Engineer: The target is an alpha/beta hydrolase fold-3 domain-containing protein from Papaver somniferum: MEDPKTGVSSKDVIVTHETGVPSRIYLPKLTQQQEQLNKRFPLLLYFHGGAFCAQSPASPIYHNYVSSLVAEANVVAVSVGFRLVPEHHLPVAYDDSWGAIEWVLSHSTGHGSESWLNNYVDYNRVFMAGDSSGANISHNMAMRLARTHQEKQVLF

The starting nanobody, numbered sequentially, is: QVQLVESGGGLVQAGGSLRLSCAASGILSRFLFMAWYRQDPGKQRALVARISIDGRTYYDDSVKGRFTISRDNAKNTVHLQMNSLKPEDTAVYYCNAFDLEELKSYWGQGTQVTVSS

Computed backbone of the complex, before any changes:
């Protein structure tokens, strides 16, 4: 899918069949020079709001927001899909979000299932953001990453 | 630096089993996840199974129910138990580990698995 105003491309992907919730990947419009140089972009992982019970990456408010952010900031973005309450009680949304982060990072090998994540991402520049409940998820994910680093130092 | 060393490959008849092992040496690092990839002739490497540091697993659909990944975080080792092997499983199998501190993957040298009909 391509936004005619910005040239930003997007597509839906299923991270795991177990969750069944699509995430949406965004690629900024490539210039001819950027394609020839195999340009890599920073990666933004975005977590939508909606009080853990509403919205999705496909919701127009979030699609339009993330698409505009990609166009202005020149990043590759993944708007993360996660399962919602009440059908799926917390911590399911946090676990789904964490699984999506691991799935995205596994593409740093260049051998992931998603060519945009293999080819256009600079895995030295990864950022997370979100609004409302999504900001809470983003913070939780940052804390999990920090705790993983600290556990390396506490073992003895 | 970090080195990954695979073992356990070989020749086996269809329906048989093999257990692959991979050990990391060098600086004691905590890998966010460890994985097995395989490369069919003429194709790119593809994920077979991944296991994160907290024990969560993922399997490619082609191996679900037949392969089991496990890891020992204290020894930085990962294993792949391969049961009910098929000729289609013939490939070079590569160990992979993702280092969160450096935000990059390390690869083993690969081990050949050959499944005869």
């Amino acid at each position: 899918m391509e936004d005619p105003k910005t040239g930003v491309s997007s597509k839906d992907v299923i991270v795991t069949h177990e969750t069944g919730v699509p995430s949406r990947i965004y690629l900024p419009k490539l210039t001819q020079q950027q394609e020839q140089l195999n340009k890599r972009f920073p990666l933004l992982l975005y977590f939508h709001g909606g009080a853990f019970c509403a919205q999705s990456p496909a919701s127009p408010i979030y699609h339009n927001y993330v698409s505009s952010l990609v166009a202005e900031a020149n990043v590759v973005a993944v708007s993360v899909g996660f399962r919602l309450v009440p059908e799926h009680h917390l911590p399911v949304a946090y676990d789904d979000s964490w699984g999506a982060i691991e799935w995205v990072l596994s593409h740093s090998t260049g051998h992931g299932s998603e060519s945009w994540l293999n080819n256009y991402v600079d895995y030295n520049r990864v950022f997370m953001a979100g609004d409302s409940s999504g900001a809470n998820i983003s913070h939780n994910m940052a804390m999990r990453l920090a705790r993983t680093h600290q556990e390396k130092q506490v073992l003895f | 630096q970090v080195q990954l060393v695979e073992s356990g490959g070989g020749l086996v008849q269809a329906g048989g089993s093999l257990r692959l092992s991979c050990a990391a040496s060098g600086i004691l690092s905590r890998f966010l996840f460890m994985a097995w990839y395989r490369q069919d002739p003429g194709k790119q490497r593809a994920l077979v199974a991944r296991i994160s540091i907290d024990g969560r697993t993922y399997y490619d659909d082609s191996v679900k129910g037949r392969f089991t990944i496990s890891r020992d975080n204290a020894k930085n080792t990962v294993h792949l138990q391969m049961n009910s092997l098929k000729p289609e499983d013939t490939a070079v199998y590569y160990c992979n580990a993702f280092d969160l501190e450096e935000l990059k993957s390390y690869w083993g040298q690969g081990t050949q698995v050959t499944v005869s009909s």

Analyst: All structures and binding effects here are computed predictions, not measurements.

Engineer: Does F98Y/L103R make the association with the target less stable?

Analyst: No, it is predicted to become more stable, and both substitutions carry forward. In CDR3, Y98 packs against target L105 as phenylalanine does. Leucine 103 only grazes target Y123, whereas arginine hydrogen-bonds to the backbone of target N124. That bond may help, but the two substitutions cannot be credited separately.

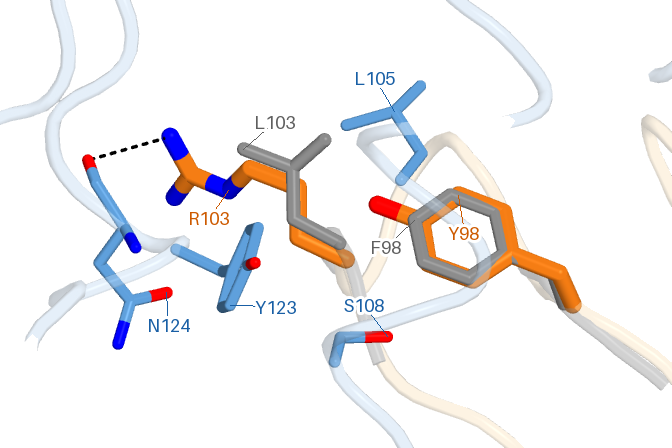
F98Y/L103R near target L105, S108, Y123 and N124, with old side chains gray, new ones orange and target residues blue. The close-ups each come from a single predicted structure, whose polar contacts are dashed; a bond that most other predictions lack is treated as absent in the text.

Engineer: Is G26I/L32N/S52N a tighter or looser binder than the best design so far?

Analyst: Far looser by prediction, with no reliable binding pose. In CDR1, G26 has no lasting contact, while L32 rests against target W98 and E102. In CDR2, S52 hydrogen-bonds to that same glutamate. A polar asparagine may suit the tryptophan surface poorly, though any of the three substitutions could be responsible.

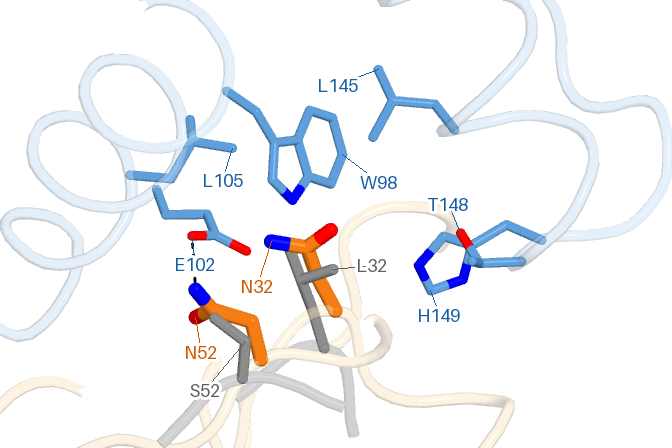
L32N and S52N with target W98, E102, L105, L145, T148 and H149.

Engineer: Does L100F bind less well?

Analyst: No, it is predicted to bind about as well, and it is not kept. This CDR3 leucine packs against target L145, T148 and H149, while phenylalanine lies against L105 and L145. Binder R103 also loses its backbone hydrogen bond. Either hydrophobic side chain seems to suit this patch.

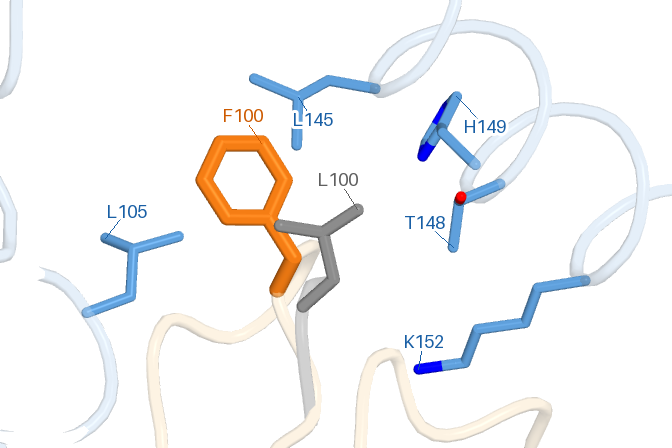
L100F beside target L105, L145, T148, H149 and K152.

Engineer: Would you say S52G outperforms the best design so far?

Analyst: Yes, it is predicted to bind better, and G52 is kept. Serine's hydrogen bond to target E102 gives way to a faint touch, binder D54 comes close to that like-charged glutamate, and R103 loses its bond to target N124. These contacts don't explain the gain. Perhaps glycine gives CDR2 more room or backbone freedom.

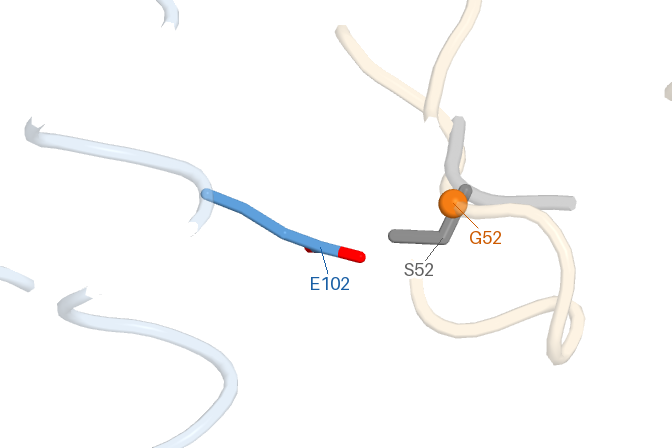
S52G next to target E102.

Engineer: Does S29I/D54N destabilize the complex?

Analyst: Yes, greatly, according to the prediction, and no trustworthy pose emerges. S29 in CDR1 has no persistent contact, and D54 in CDR2 sits near target E102. Neutralizing the aspartate should ease charge repulsion, so the known contacts don't account for the loss.

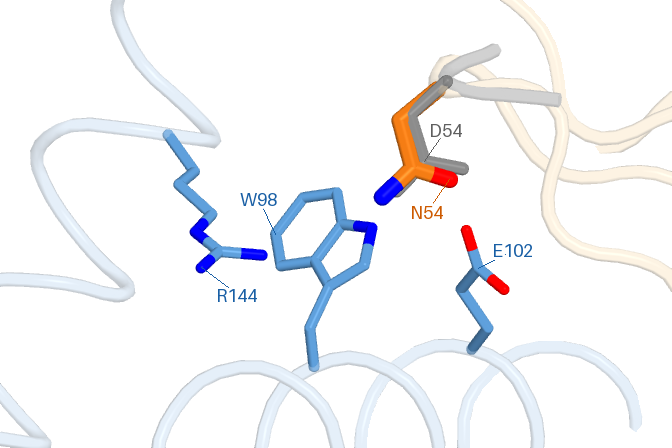
D54N laid onto the earlier design's pose, with target W98, E102 and R144.

Engineer: Is L32H/G52N tighter or looser?

Analyst: Much looser in the model, which cannot place it reliably. Binder L32 packs against target W98 and T148, and G52 just brushes target E102. This is another variant pairing a polar residue at 32 with asparagine at 52. Lost hydrophobic packing and crowding are both plausible, and remain entangled.

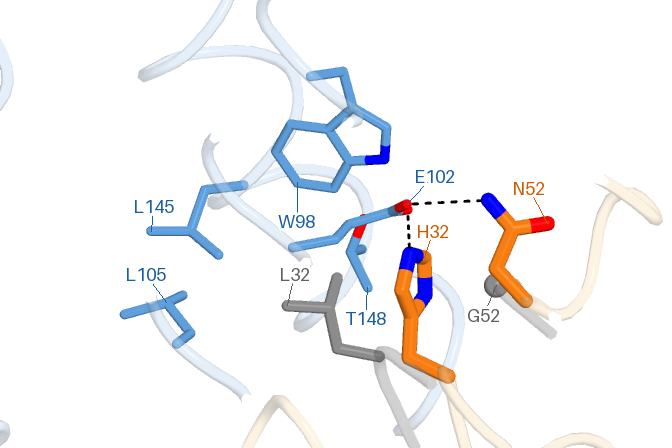
L32H/G52N among target W98, E102, L105, L145 and T148.

Engineer: Does R56V/Y98L bind less well than the best design so far?

Analyst: Yes, predicted binding is far weaker, with no dependable pose. R56 in CDR2 packs against target D95 and forms a salt bridge with it, despite lying near the like-charged target R144. Binder Y98 covers target L105. The variant removes both a charge partner and an aromatic ring, and either could matter.

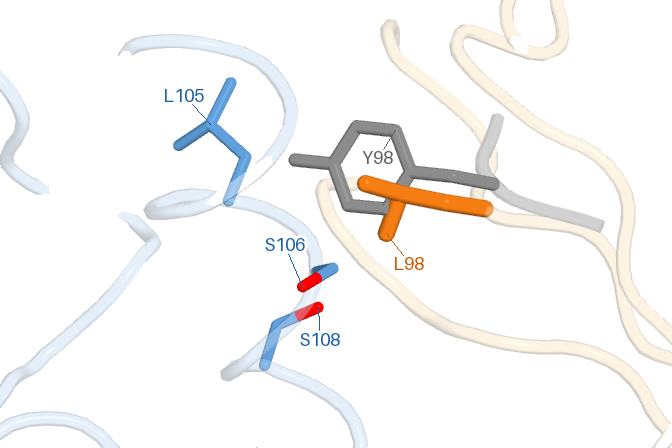
Y98L with target L105, S106 and S108.

Engineer: Is it fair to say L28I/R56I outperforms the best design so far?

Analyst: No, it is predicted to underperform. Neither leucine nor isoleucine at CDR1 position 28 holds a contact. I56 has none either, so the packing and salt bridge with target D95 disappear. That is the likelier cause, although L28I could affect the loop's shape.

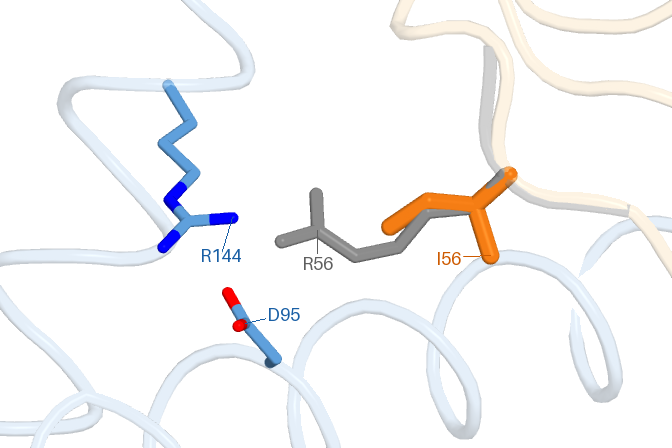
R56I near target D95 and R144.

Engineer: Does G52S/D54N/E101S make the association less stable?

Analyst: Yes, the computed complex is much less stable. S52 regains its hydrogen bond to target E102, and N54 grazes target W98, ending the close pairing of acids. In CDR3, position 101 trades a light touch on target H149 for a hydrogen bond to target K152. However, binder R56 loses its salt bridge and moves away from target R144. Reversing the helpful S52G probably contributes, and the new bonds do not compensate.

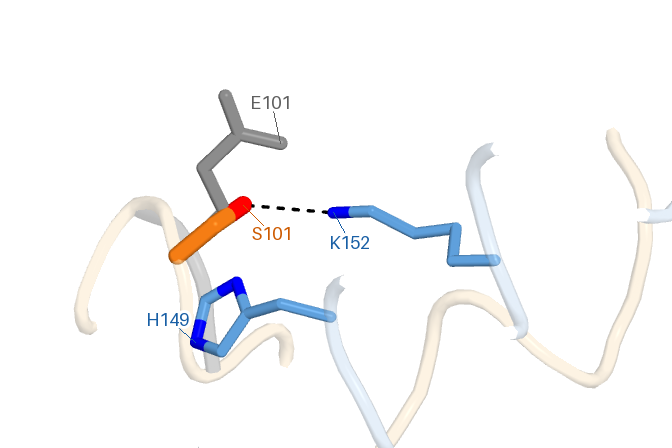
E101S beside target H149 and K152.

Engineer: Is S105D tighter or looser?

Analyst: It is predicted to be far looser. This CDR3 serine only skims target S108 and T109. Aspartate packs against both, hydrogen-bonding to S108 and the T109 backbone, and binder R103 recovers its bond to target N124. But binder F33 loses its packing on target E102, and R56 leaves the vicinity of target R144. Burying a charge may cost more than the bonds repay, or the binder may be pushed out of position.

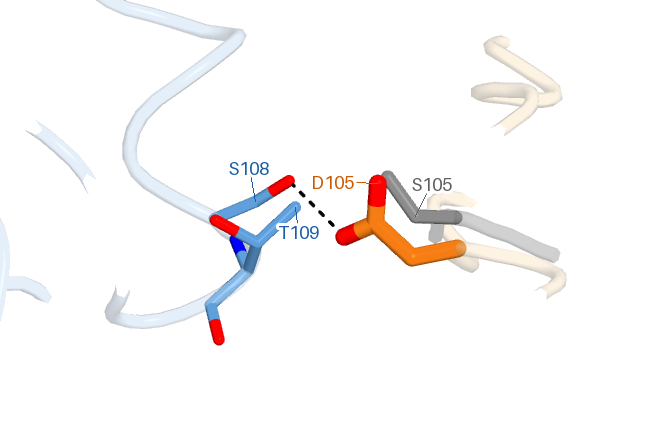
S105D against target S108 and T109.

Engineer: Does D99L/L100F/E101S bind less well?

Analyst: No, it is predicted to bind better, and all three CDR3 substitutions carry forward. Position 99 makes no lasting contact before or after. F100 exchanges target T148 and H149 for L105 while keeping L145, and S101 now packs against H149, which glutamate only grazes. L100F alone is neutral in an earlier background, so the gain may come from removing two acids or from the combination. Binder R56 loses its packing and salt bridge with target D95, suggesting that pairing is dispensable here.

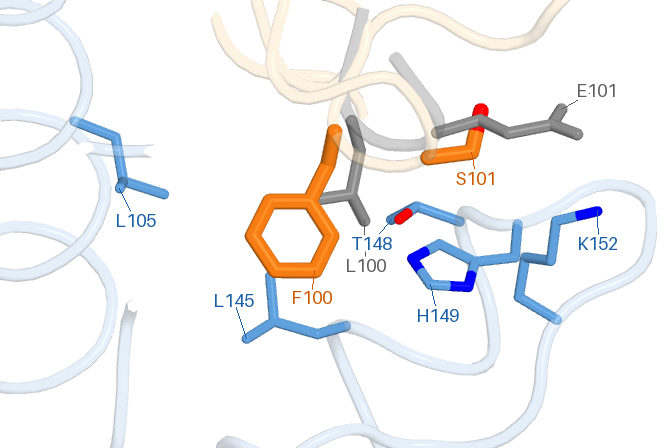
L100F and E101S with target L105, L145, T148, H149 and K152.

Engineer: Would you say S29R/S105R outperforms the best design so far?

Analyst: No, its predicted binding falls far short. R29 gains packing against target H149, where serine has no steady partner. R105 packs against target S108 and T109 and hydrogen-bonds to the S108 backbone. Binder L28 also reaches target E151, and D54 bonds to target W98. These additions don't explain the loss, but with the aspartate result they suggest position 105 tolerates larger, charged side chains poorly.

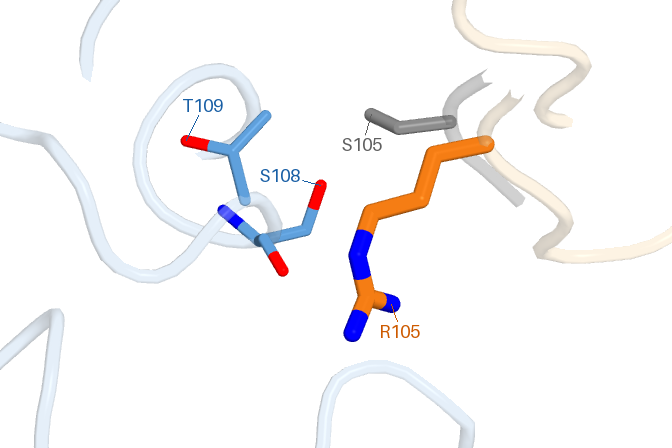
S105R against target S108 and T109.

Engineer: Does F33N destabilize the association?

Analyst: Yes, severely in the prediction, leaving no credible pose. F33 in CDR1 lies across E102, L105 and S106 on a target helix. Asparagine is smaller and polar, and presumably cannot replace that broad nonpolar contact. As the only substitution, it shows directly that this position matters in the model.

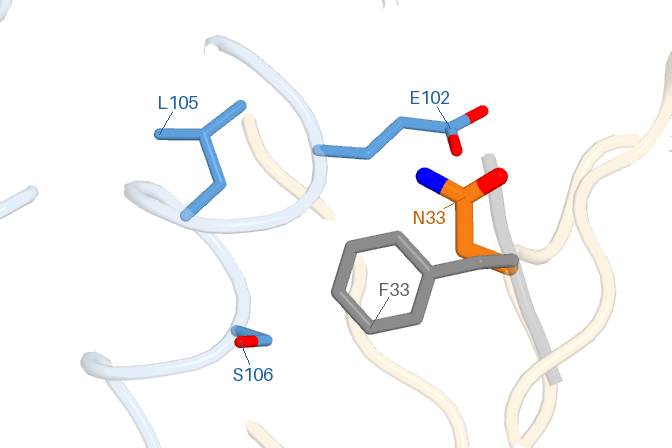
F33N laid onto the earlier design's pose, with target E102, L105 and S106.

Engineer: Is G52Y/I53H/S105G tighter or looser?

Analyst: Far looser as modelled, with no settled pose. Binder G52 sits lightly by target E102, its CDR2 neighbour I53 packs against target T148, and S105 skims target S108 and T109. Tyrosine may crowd a spot where glycine beats serine, though the more polar H53 or flexible G105 could also be at fault.

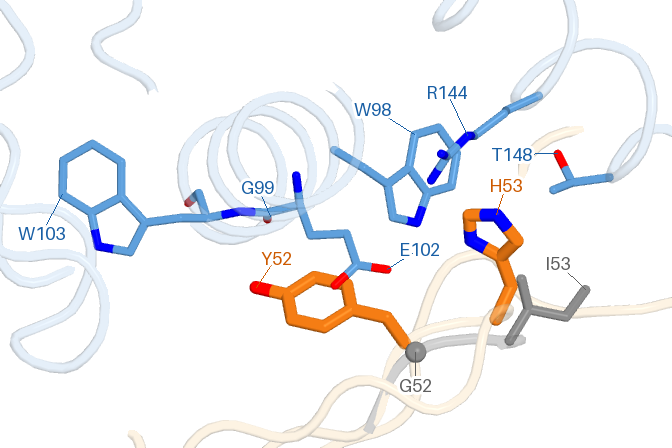
G52Y and I53H laid onto the earlier design's pose, with target W98, G99, E102, W103, R144 and T148.

Engineer: Does R30L bind less well than the best design so far?

Analyst: No, predicted binding is about equal, and R30 stays. This CDR1 arginine packs against target T148, whereas leucine packs against target K152. One contact replaces another, and the positive charge appears unnecessary.

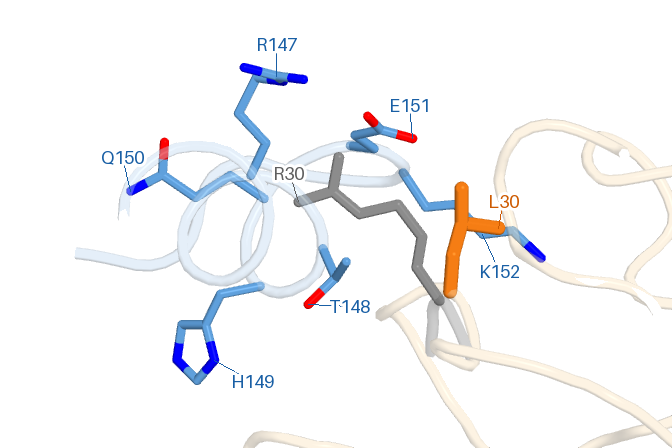
R30L beside target R147, T148, H149, Q150, E151 and K152.

Engineer: Is it fair to say the binder substitution E102Y outperforms the best design so far?

Analyst: No, the prediction puts it on par, and it is not kept. This CDR3 glutamate only brushes target N124, and tyrosine brushes N124 and Q153. The position seems too peripheral for the ring to add much.

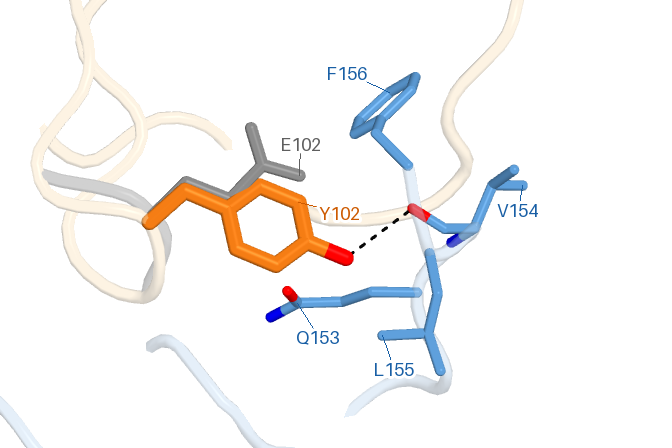
Binder E102Y with target Q153, V154, L155 and F156.

Engineer: Which design is best overall?

Analyst: The one carrying S52G/F98Y/D99L/L100F/E101S/L103R, which has a confidently modelled interface and is predicted to bind far better than the start: QVQLVESGGGLVQAGGSLRLSCAASGILSRFLFMAWYRQDPGKQRALVARIGIDGRTYYDDSVKGRFTISRDNAKNTVHLQMNSLKPEDTAVYYCNAYLFSERKSYWGQGTQVTVSS

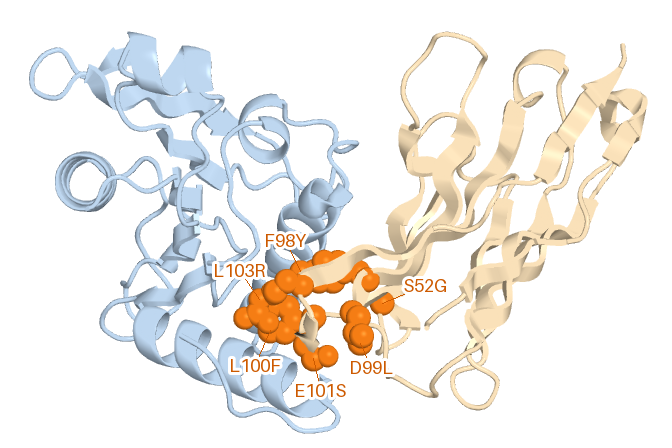
The whole final complex, with the target pale blue, the binder pale orange and side chains that differ from the start as orange spheres.

Engineer: What does this target want from a binder?

Analyst: The predictions favor hydrophobic coverage of its helices. Binder F33, Y98 and F100 gather around target L105, while L32 packs against target W98 and L145, and I53 against target T148. The evidence is clearest for keeping the ring at 33. Position 98 works with phenylalanine or tyrosine, and 100 with leucine or phenylalanine. Framework residues Y37, R45 and W107 pack against target H111, though no variant tests them.

They also favor glycine at binder position 52 and serine at 105, with L99 and S101 helpful as a set alongside F100. Binder positions 30 and 102 tolerate the alternatives tried.

Avoid asparagine at 33 and charged residues at 105. Polar residues at 32, bulk at 52, D54N and hydrophobic replacements for R56 also look risky, although each appears only alongside other substitutions. Extra hydrogen bonds alone are a poor guide here, since several variants gain them and are still predicted to bind far worse.